The starting design is an antibody Fv that sits against bacterial small ribosomal subunit protein bS16, mainly through its light chain. Every structure and binding effect described here is a computed prediction, not a measurement.

Target: MAVRIRFARHGRKKSPFYRLVVADSRSPRDGKFIELIGTYNPMTDPAELKVNEERALYWLKQGATPSDTARAVLKKTGVWEKFEAEKA

Starting design: VH: QVQLVQSGAEMKKPGSSVKVSCKASGGTFDKHAYDWVRQAPGQGLEWMGGILPSRGTTKYAEKFQGRLTITADRATNTAYMELSSLRFEDTAIYYCARGRGTSPSSSSAGYWGQGTLVTVSS VL: DIVMTQSPLSLPVTPGEPASISCRSNQSLKDPEAAGSLNWYLQRPGQSPQVLIYFFELLAPGVPDRFSGSGSGTDFTLKISRVEAEDVGVYYCMQSLGSTPTFGPGTKVDIK

Here is the predicted structure of the unmutated complex.
């Protein structure tokens, strides 16, 4: 069973809102997920990005594979660098 | 409601300098990076450099190193670029663009000014 | 610097039909040491560029959901599910790997 970290889209036409989720790789992109670990609201200025660092690190250490989009966002927040530094 | 308003068109001679302004409104000036991108007639987009006003840190594309100076005035919410030793090939529309983050290395260039045409001719 | 290419460079389209634009980088944007980002911009005739897509696939505010981005590594695609007349202009991809952003050469989309 493969576990992914990816964005799921919510919100309305032209007003996107994203959830950063942990999900089974077999789940549809915007379907059921295991855990909500963050949100991205591009409608605010500055754009609002919230990541639960502890839960993101936990799932990364368990071998969850982020999408390219999720990795770029995790790097922007510093979570990815912290994961790399703690990897043994 | 974020707006970037640039200074007007300029006619310049080779060897002179030009300074273009970019006044930001509708947001928080010092929470974002500001980039300068130019477009020669009939050509694509070329990133020139950027500034993070909160830290005063700048970054320049290598080809402009030594000729380009980017500054910001936090009191007036205005970013500036100054390009010296102008050549004919510097004829272009110069855009300022604002990121959505606090780093000059931000990937976003999310809001753009109206552009400033700089024409270099004898 | 990372070189970006696009294909096609010119794309005649019929309103109501789908369209697809390809973008390639000469280096992987997946590098674990320096995760890259890929954005898409539209420049309509006589206008400044506007952002369509952030971070490979995330729609910018105000952008209709007929636009979508996909791809990874070195190969990326912008799709328009049904072209409308307002979609005419030049489409640019741009990479940002934390140092120098670079743009693709552009794809000019015109109505046939």
């Amino acid at each position: 069973m493969a576990v992914r970290i990816r964005f799921a889209r919510h919100g309305r036409k032209k007003s996107p809102f994203y959830r950063l989720v942990v999900a089974d790789s077999r789940s549809p992109r915007d379907g059921k997920f295991i855990e909500l670990i963050g949100t991205y609201n591009p409608m605010t200025d500055p754009a609002e990005l919230k990541v639960n660092e502890e839960r993101a690190l936990y799932w990364l250490k368990q071998g969850a594979t982020p999408s390219d989009t999720a990795r770029a966002v995790l790097k922007k927040t510093g979570v990815w660098e912290k994961f790399e530094a703690e990897k043994a | 409601q974020v707006q970037l308003v640039q200074s007007g068109a300029e006619m310049k001679k080779p060897g002179s300098s030009v300074k273009v302004s970019c006044k930001a409104s509708g947001g928080t000036f010092d929470k974002h990076a500001y980039d300068w991108v130019r477009q020669a007639p009939g050509q694509g987009l070329e990133w020139m450099g950027g500034i993070l006003p909160s830290r005063g840190t700048t970054k320049y594309a290598e080809k402009f190193q030594g000729r380009l100076t980017i500054t910001a005035d936090r009191a007036t919410n205005t970013a500036y670029m100054e390009l010296s030793s102008l050549r004919f090939e510097d004829t272009a529309i110069y855009y300022c663009a604002r990121g959505r983050g606090t780093s000059p290395s931000s990937s976003s260039a999310g809001y753009w000014g109206q552009g400033t045409l700089v024409t270099v001719s004898s | 610097d990372i070189v970006m290419t696009q294909s096609p460079l010119s794309l005649p389209v019929t309103p109501g039909e789908p369209a697809s634009i390809s973008c390639r980088s000469n280096q992987s944007l997946k590098d674990p040491e320096a995760a890259g980002s890929l954005n898409w911009y539209l420049q309509r005739p006589g206008q400044s560029p506007q952002v369509l897509i952030y971070f490979f696939e995330l729609l910018a505010p105000g952008v209709p959901d007929r636009f979508s981005g996909s791809g990874s590594g070195t190969d990326f695609t912008l799709k328009i599910s049904r072209v409308e007349a307002e979609d005419v202009g030049v489409y640019y991809c741009m990479q940002s790997l934390g140092s120098t952003p670079t743009f693709g050469p552009g794809t000019k989309v015109d109505i046939k």

Binder residues are marked HC (heavy chain) or LC (light chain) and numbered sequentially along each chain; unmarked residues belong to the target. In CDR-L2, LC L58 nestles against F7, Y18, Y40 and T69. HC R98 forms a salt bridge with D45, and HC H32 rests on P46.

Step 1. What happens when HC R98K, LC A35V and LC L59R are combined? The arginine pairs with D45, the alanine grazes A72 and K75, and the leucine has a backbone hydrogen bond to Y18.

Result: Predicted binding is far weaker. No reliable pose emerges, so the cause is unclear.

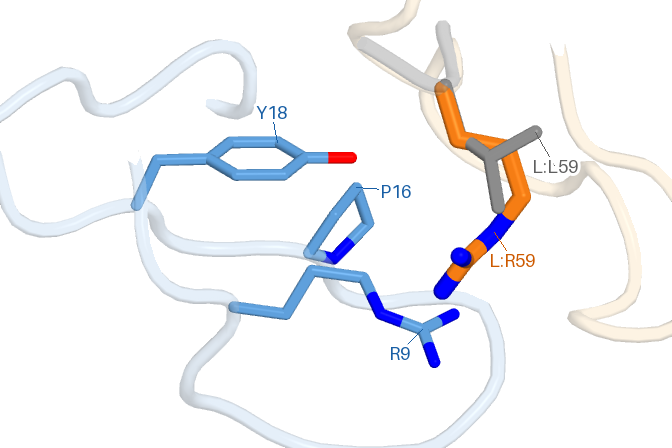
LC L59R near R9, P16 and Y18, with the old side chain gray, the new one orange and target residues blue. These views use one predicted model apiece and draw its polar contacts as dashes; the text counts only contacts that most of the models share.

Step 2. In CDR-L1, LC A34 only brushes K75. What does LC A34R do?

Result: It is predicted to be tolerated, without gain, and is not kept. A backbone hydrogen bond to K75 and a few other contacts appear, apparently adding little.

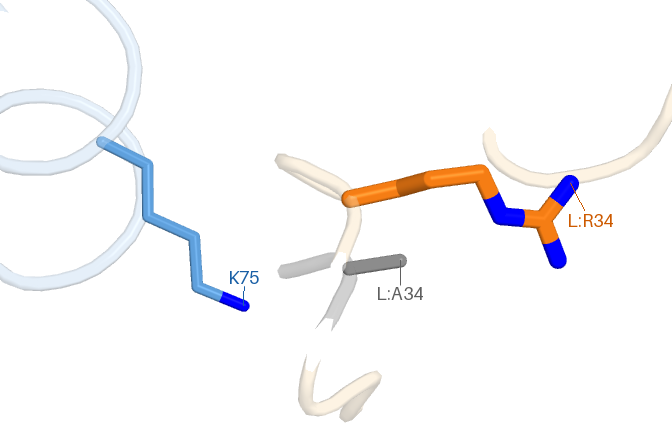
LC A34R beside K75.

Step 3. In CDR-H3, HC G101 has no lasting target contact. How does HC G101L fare?

Result: The mutation is computed to be favorable and enters the running best. The leucine packs against A47, while HC T102 meets P46 and HC S103 hydrogen-bonds to K76. Replacing flexible glycine probably adds hydrophobic contact and steadies the loop.

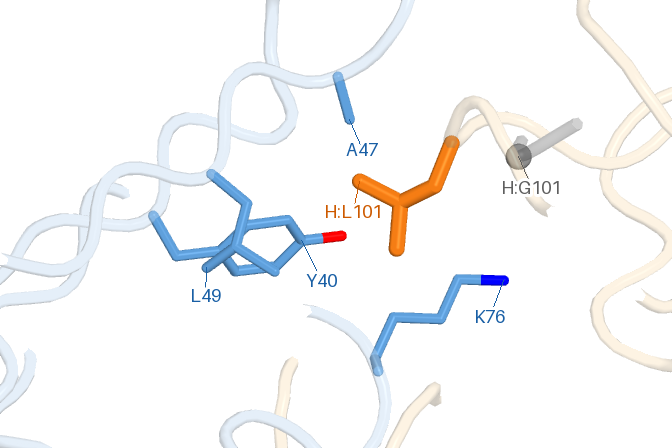
HC G101L among Y40, A47, L49 and K76.

Step 4. What follows from HC R100K, HC S108D and HC A109F? The arginine hydrogen-bonds to the backbones of P42 and A47; the other two make no steady contact.

Result: Predicted binding is stronger, and all three are carried forward. The lysine keeps both bonds and also packs on P42 and A47, while HC V2 reaches D45 and HC S106 bonds to K76. Closer packing may help, though no mutation can be credited alone.

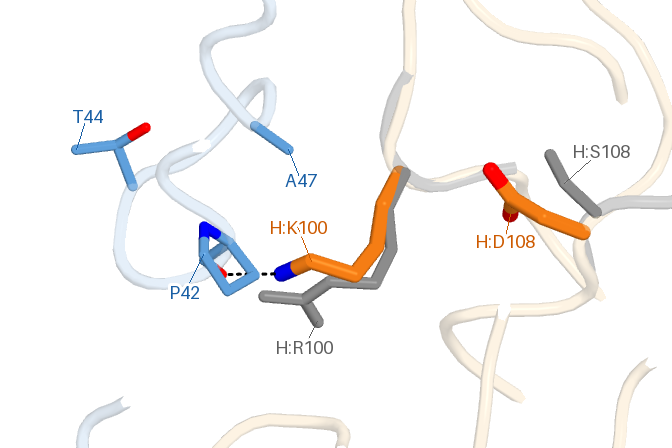
HC R100K and HC S108D with P42, T44 and A47.

Step 5. LC K30 lies against D68. What if LC K30L removes its charge?

Result: The design is less likely to bind, by the model, and is dropped. The leucine still touches D68 and gains a backbone hydrogen bond to R71, so the contacts do not explain the decline.

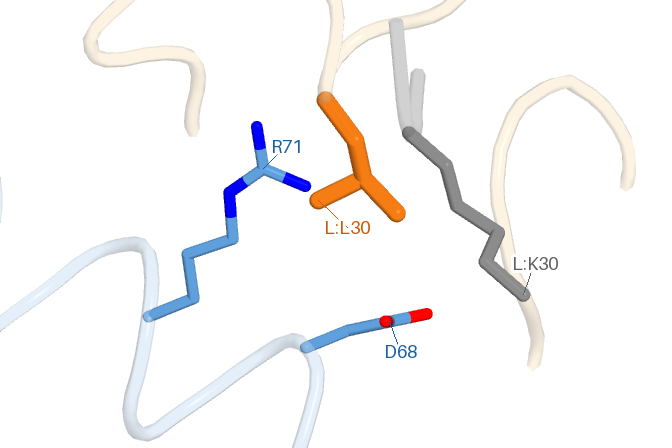
LC K30L beside D68 and R71.

Step 6. What if LC K30L comes with HC S106D and LC Y54V? The lysine touches D68, the serine bonds to K76, and the framework tyrosine skims Y40.

Result: This set is predicted to be advantageous and becomes the running best. The valine packs on Y40, the leucine stays on D68, and the aspartate loses K76. LC D31 gains a backbone hydrogen bond to K75. Since LC K30L alone was unfavorable, one or both companions probably offset or alter its effect.

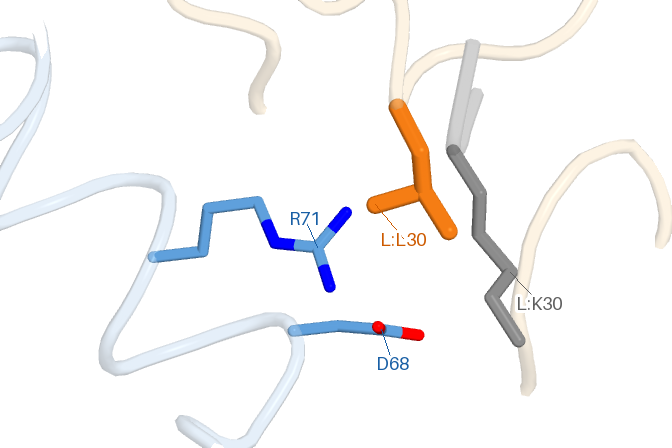
LC K30L in the combined variant, with D68 and R71.

Step 7. How do HC R98W, LC A35G and LC L58G play out? The arginine pairs with D45, the alanine touches K75, and the leucine contacts F7, Y18, Y40 and T69.

Result: They are predicted to be severely damaging, leaving no dependable pose. Losing both a salt bridge and a well-packed hydrophobic side chain is a plausible cause.

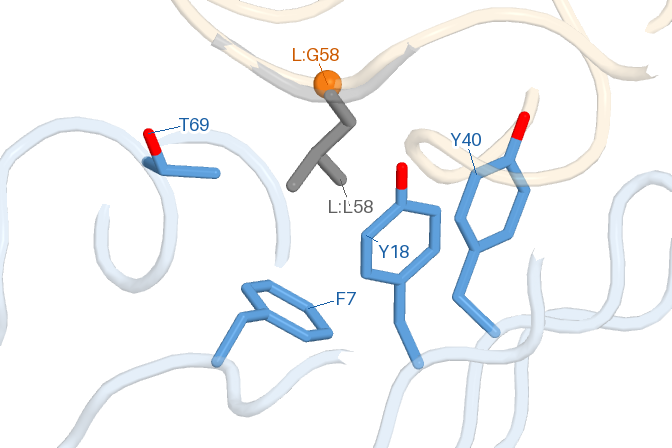
LC L58G laid onto the earlier pose, with F7, Y18, Y40 and T69.

Step 8. What about LC L58N at that same aromatic patch, alongside LC A34W and LC F55V? The alanine has a backbone hydrogen bond to K75; the phenylalanine has one to T69 and leans on V73 and K76.

Result: Predicted binding is much weaker, and the binder cannot be placed with confidence. Polar asparagine and smaller valine may strip away hydrophobic packing, though the tryptophan could also interfere.

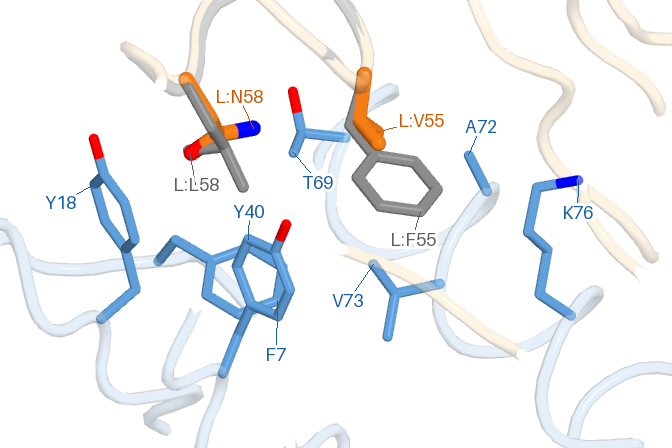
LC L58N and LC F55V laid onto the earlier pose, with F7, Y18, Y40, T69, A72, V73 and K76.

Step 9. HC T102 rests on P46, HC S105 on K76 and LC A35 on K75. What comes of HC T102V, HC S105Y and LC A35D?

Result: The combination is computed to be strongly unfavorable. The valine keeps P46, but the tyrosine loses K76 and the aspartate lands near E81, where like charges probably repel.

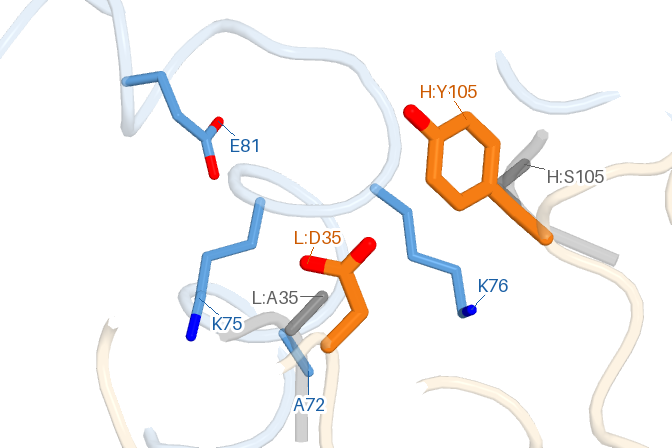
LC A35D and HC S105Y with A72, K75, K76 and E81.

Step 10. What if HC T102V, at P46, instead joins HC K100P and LC D31E? The lysine bonds to P42 and A47, the aspartate to K75.

Result: By the model, this variant is far less likely to bind. The glutamate keeps the K75 bond, but HC positions 100 to 102 lose contacts. Proline lacks a backbone NH and may distort the loop.

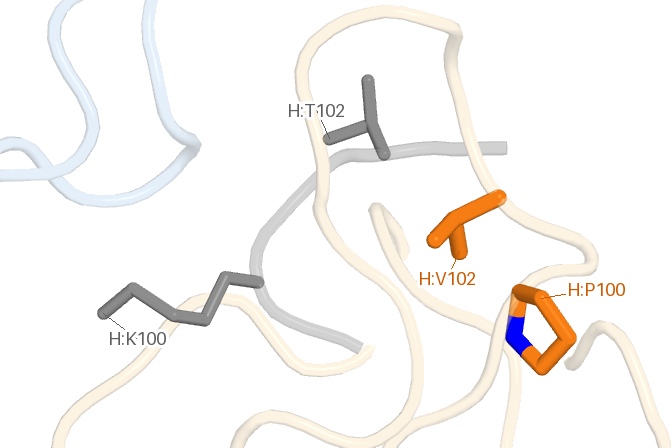
HC K100P and HC T102V, with the old binder laid onto the new pose and no target residue close enough to draw.

Step 11. How does the design respond to HC G26A, HC R98H and HC S107N? The glycine grazes D45, the arginine pairs with it, and the serine has no steady partner.

Result: Predicted binding is weaker. None of the new residues holds a target contact. Histidine, shorter and mostly neutral, gives up the salt bridge, a likely cost despite a new one between LC D65 and R9.

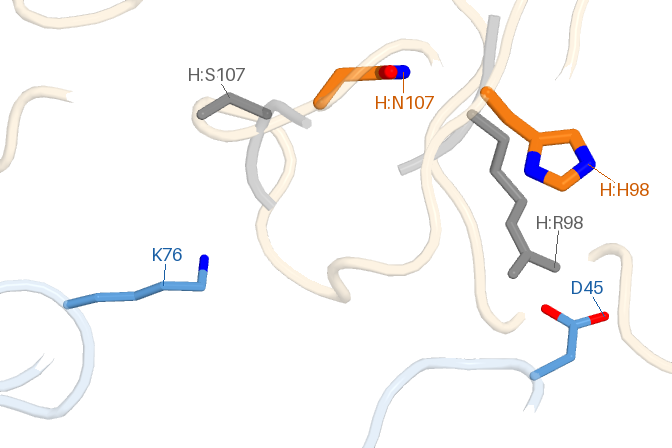
HC R98H and HC S107N with D45 and K76.

Step 12. What do HC K100I, LC D31F and LC F56S bring? The lysine holds P42 and A47, the aspartate bonds to K75, and the phenylalanine brushes D68, T69 and A72.

Result: Together they are predicted to be very damaging. The isoleucine keeps A47 but loses P42, the new phenylalanine trades the K75 bond for packing on R71 and W80, and the serine grazes T69. The lost hydrogen bonds may outweigh the added packing.

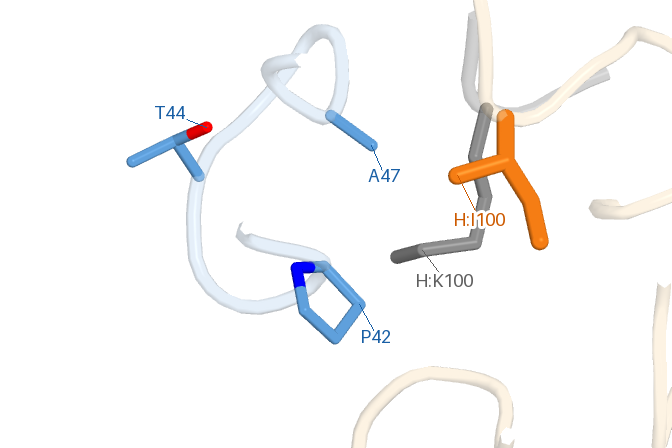
HC K100I with P42, T44 and A47.

Step 13. HC S103 has no steady contact in the running best. What does HC S103R do?

Result: Predicted binding is essentially unchanged, and the serine stays. The arginine finds no partner either, which probably explains the indifference.

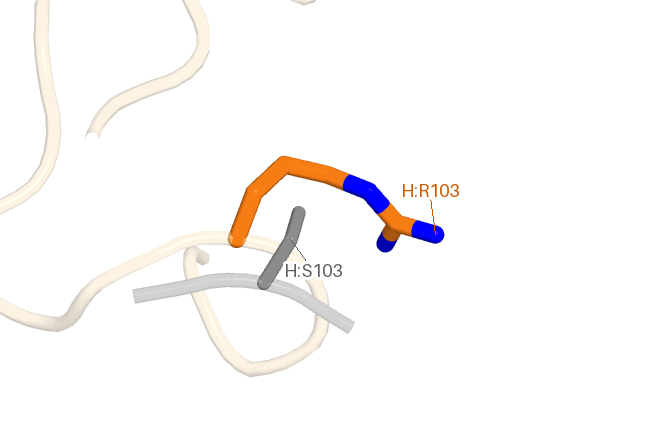
HC S103R, with no target residue close enough to draw.

Step 14. HC T28 skims D45, HC L101 packs on A47 and L49, and LC L30 touches D68. Where do HC T28P, HC L101I and LC L30F lead?

Result: The set is computed to be highly unfavorable. The proline and phenylalanine keep the old contacts, but the isoleucine shifts to Y40 and HC K100 stops packing on P42. Branching nearer the backbone may reposition the loop.

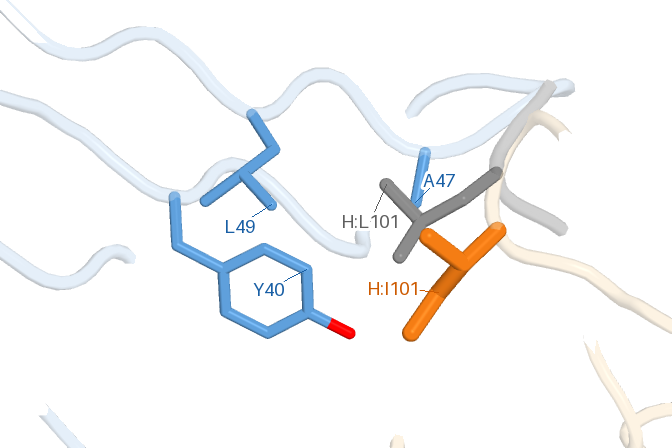
HC L101I with Y40, A47 and L49.

Step 15. What if that leucine on A47 and L49 grows through HC L101W, alongside LC D31S and LC S37G? The aspartate bonds to K75, while LC S37 has no steady contact.

Result: Binding is less likely, by the model. The tryptophan keeps both partners and adds Y40 and K76, but neither new LC residue holds the target. The lost bond or a looser CDR-L1 may be responsible, though the contacts do not settle it.

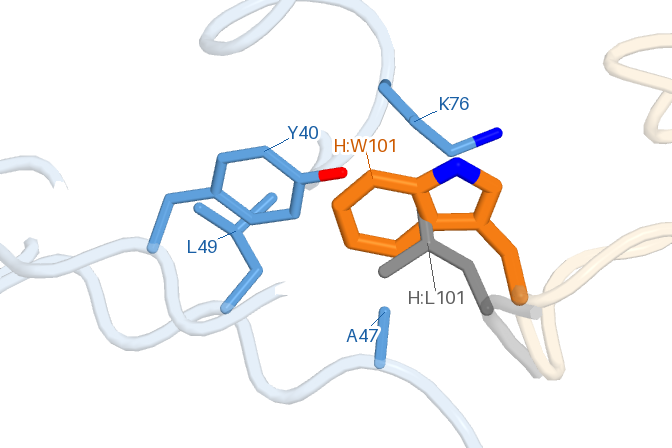
HC L101W with Y40, A47, L49 and K76.

Step 16. HC H32 sits on P46, LC D31 bonds to K75, and LC P61 covers P42 and M43. How do HC H32F, LC D31S and LC P61F fare?

Result: Predicted binding is far weaker. HC F32 loses P46, LC F61 keeps only M43, and the serine makes a backbone hydrogen bond to R71 instead. The larger rings may dislodge this target loop.

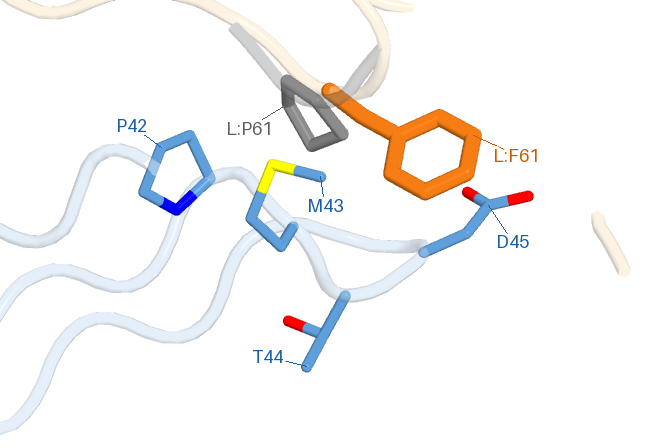
LC P61F with P42, M43, T44 and D45, the old binder laid onto the new pose.

The overall best design comes from step 6 and is far more likely to bind, by the model, than the start. It carries HC R100K, HC G101L, HC S106D, HC S108D, HC A109F, LC K30L and LC Y54V.

Final design: VH: QVQLVQSGAEMKKPGSSVKVSCKASGGTFDKHAYDWVRQAPGQGLEWMGGILPSRGTTKYAEKFQGRLTITADRATNTAYMELSSLRFEDTAIYYCARGKLTSPSDSDFGYWGQGTLVTVSS VL: DIVMTQSPLSLPVTPGEPASISCRSNQSLLDPEAAGSLNWYLQRPGQSPQVLIVFFELLAPGVPDRFSGSGSGTDFTLKISRVEAEDVGVYYCMQSLGSTPTFGPGTKVDIK

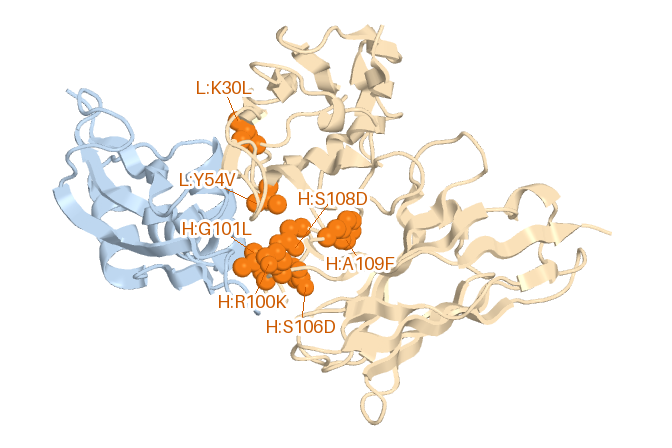
The whole final complex, with the target pale blue, the binder pale orange and side chains that differ from the start as orange spheres.

Along the target loop from P42 to A47, the predictions favor arginine at HC 98 to pair with D45, lysine at HC 100 to bond to the backbone, and leucine at HC 101 to pack on A47 and L49. Only that leucine's benefit is shown in isolation. They also favor keeping hydrophobic LC L58 on the aromatic patch, LC F55 on V73 and K76, compact HC H32 and LC P61 against the target's prolines, and CDR-L1 within backbone-bonding reach of K75.

Judging from combined mutations, they disfavor proline at HC 100, a tiny or polar residue at LC 58, and negative charge at LC 35 near E81. Extra contacts alone do not ensure stronger predicted binding.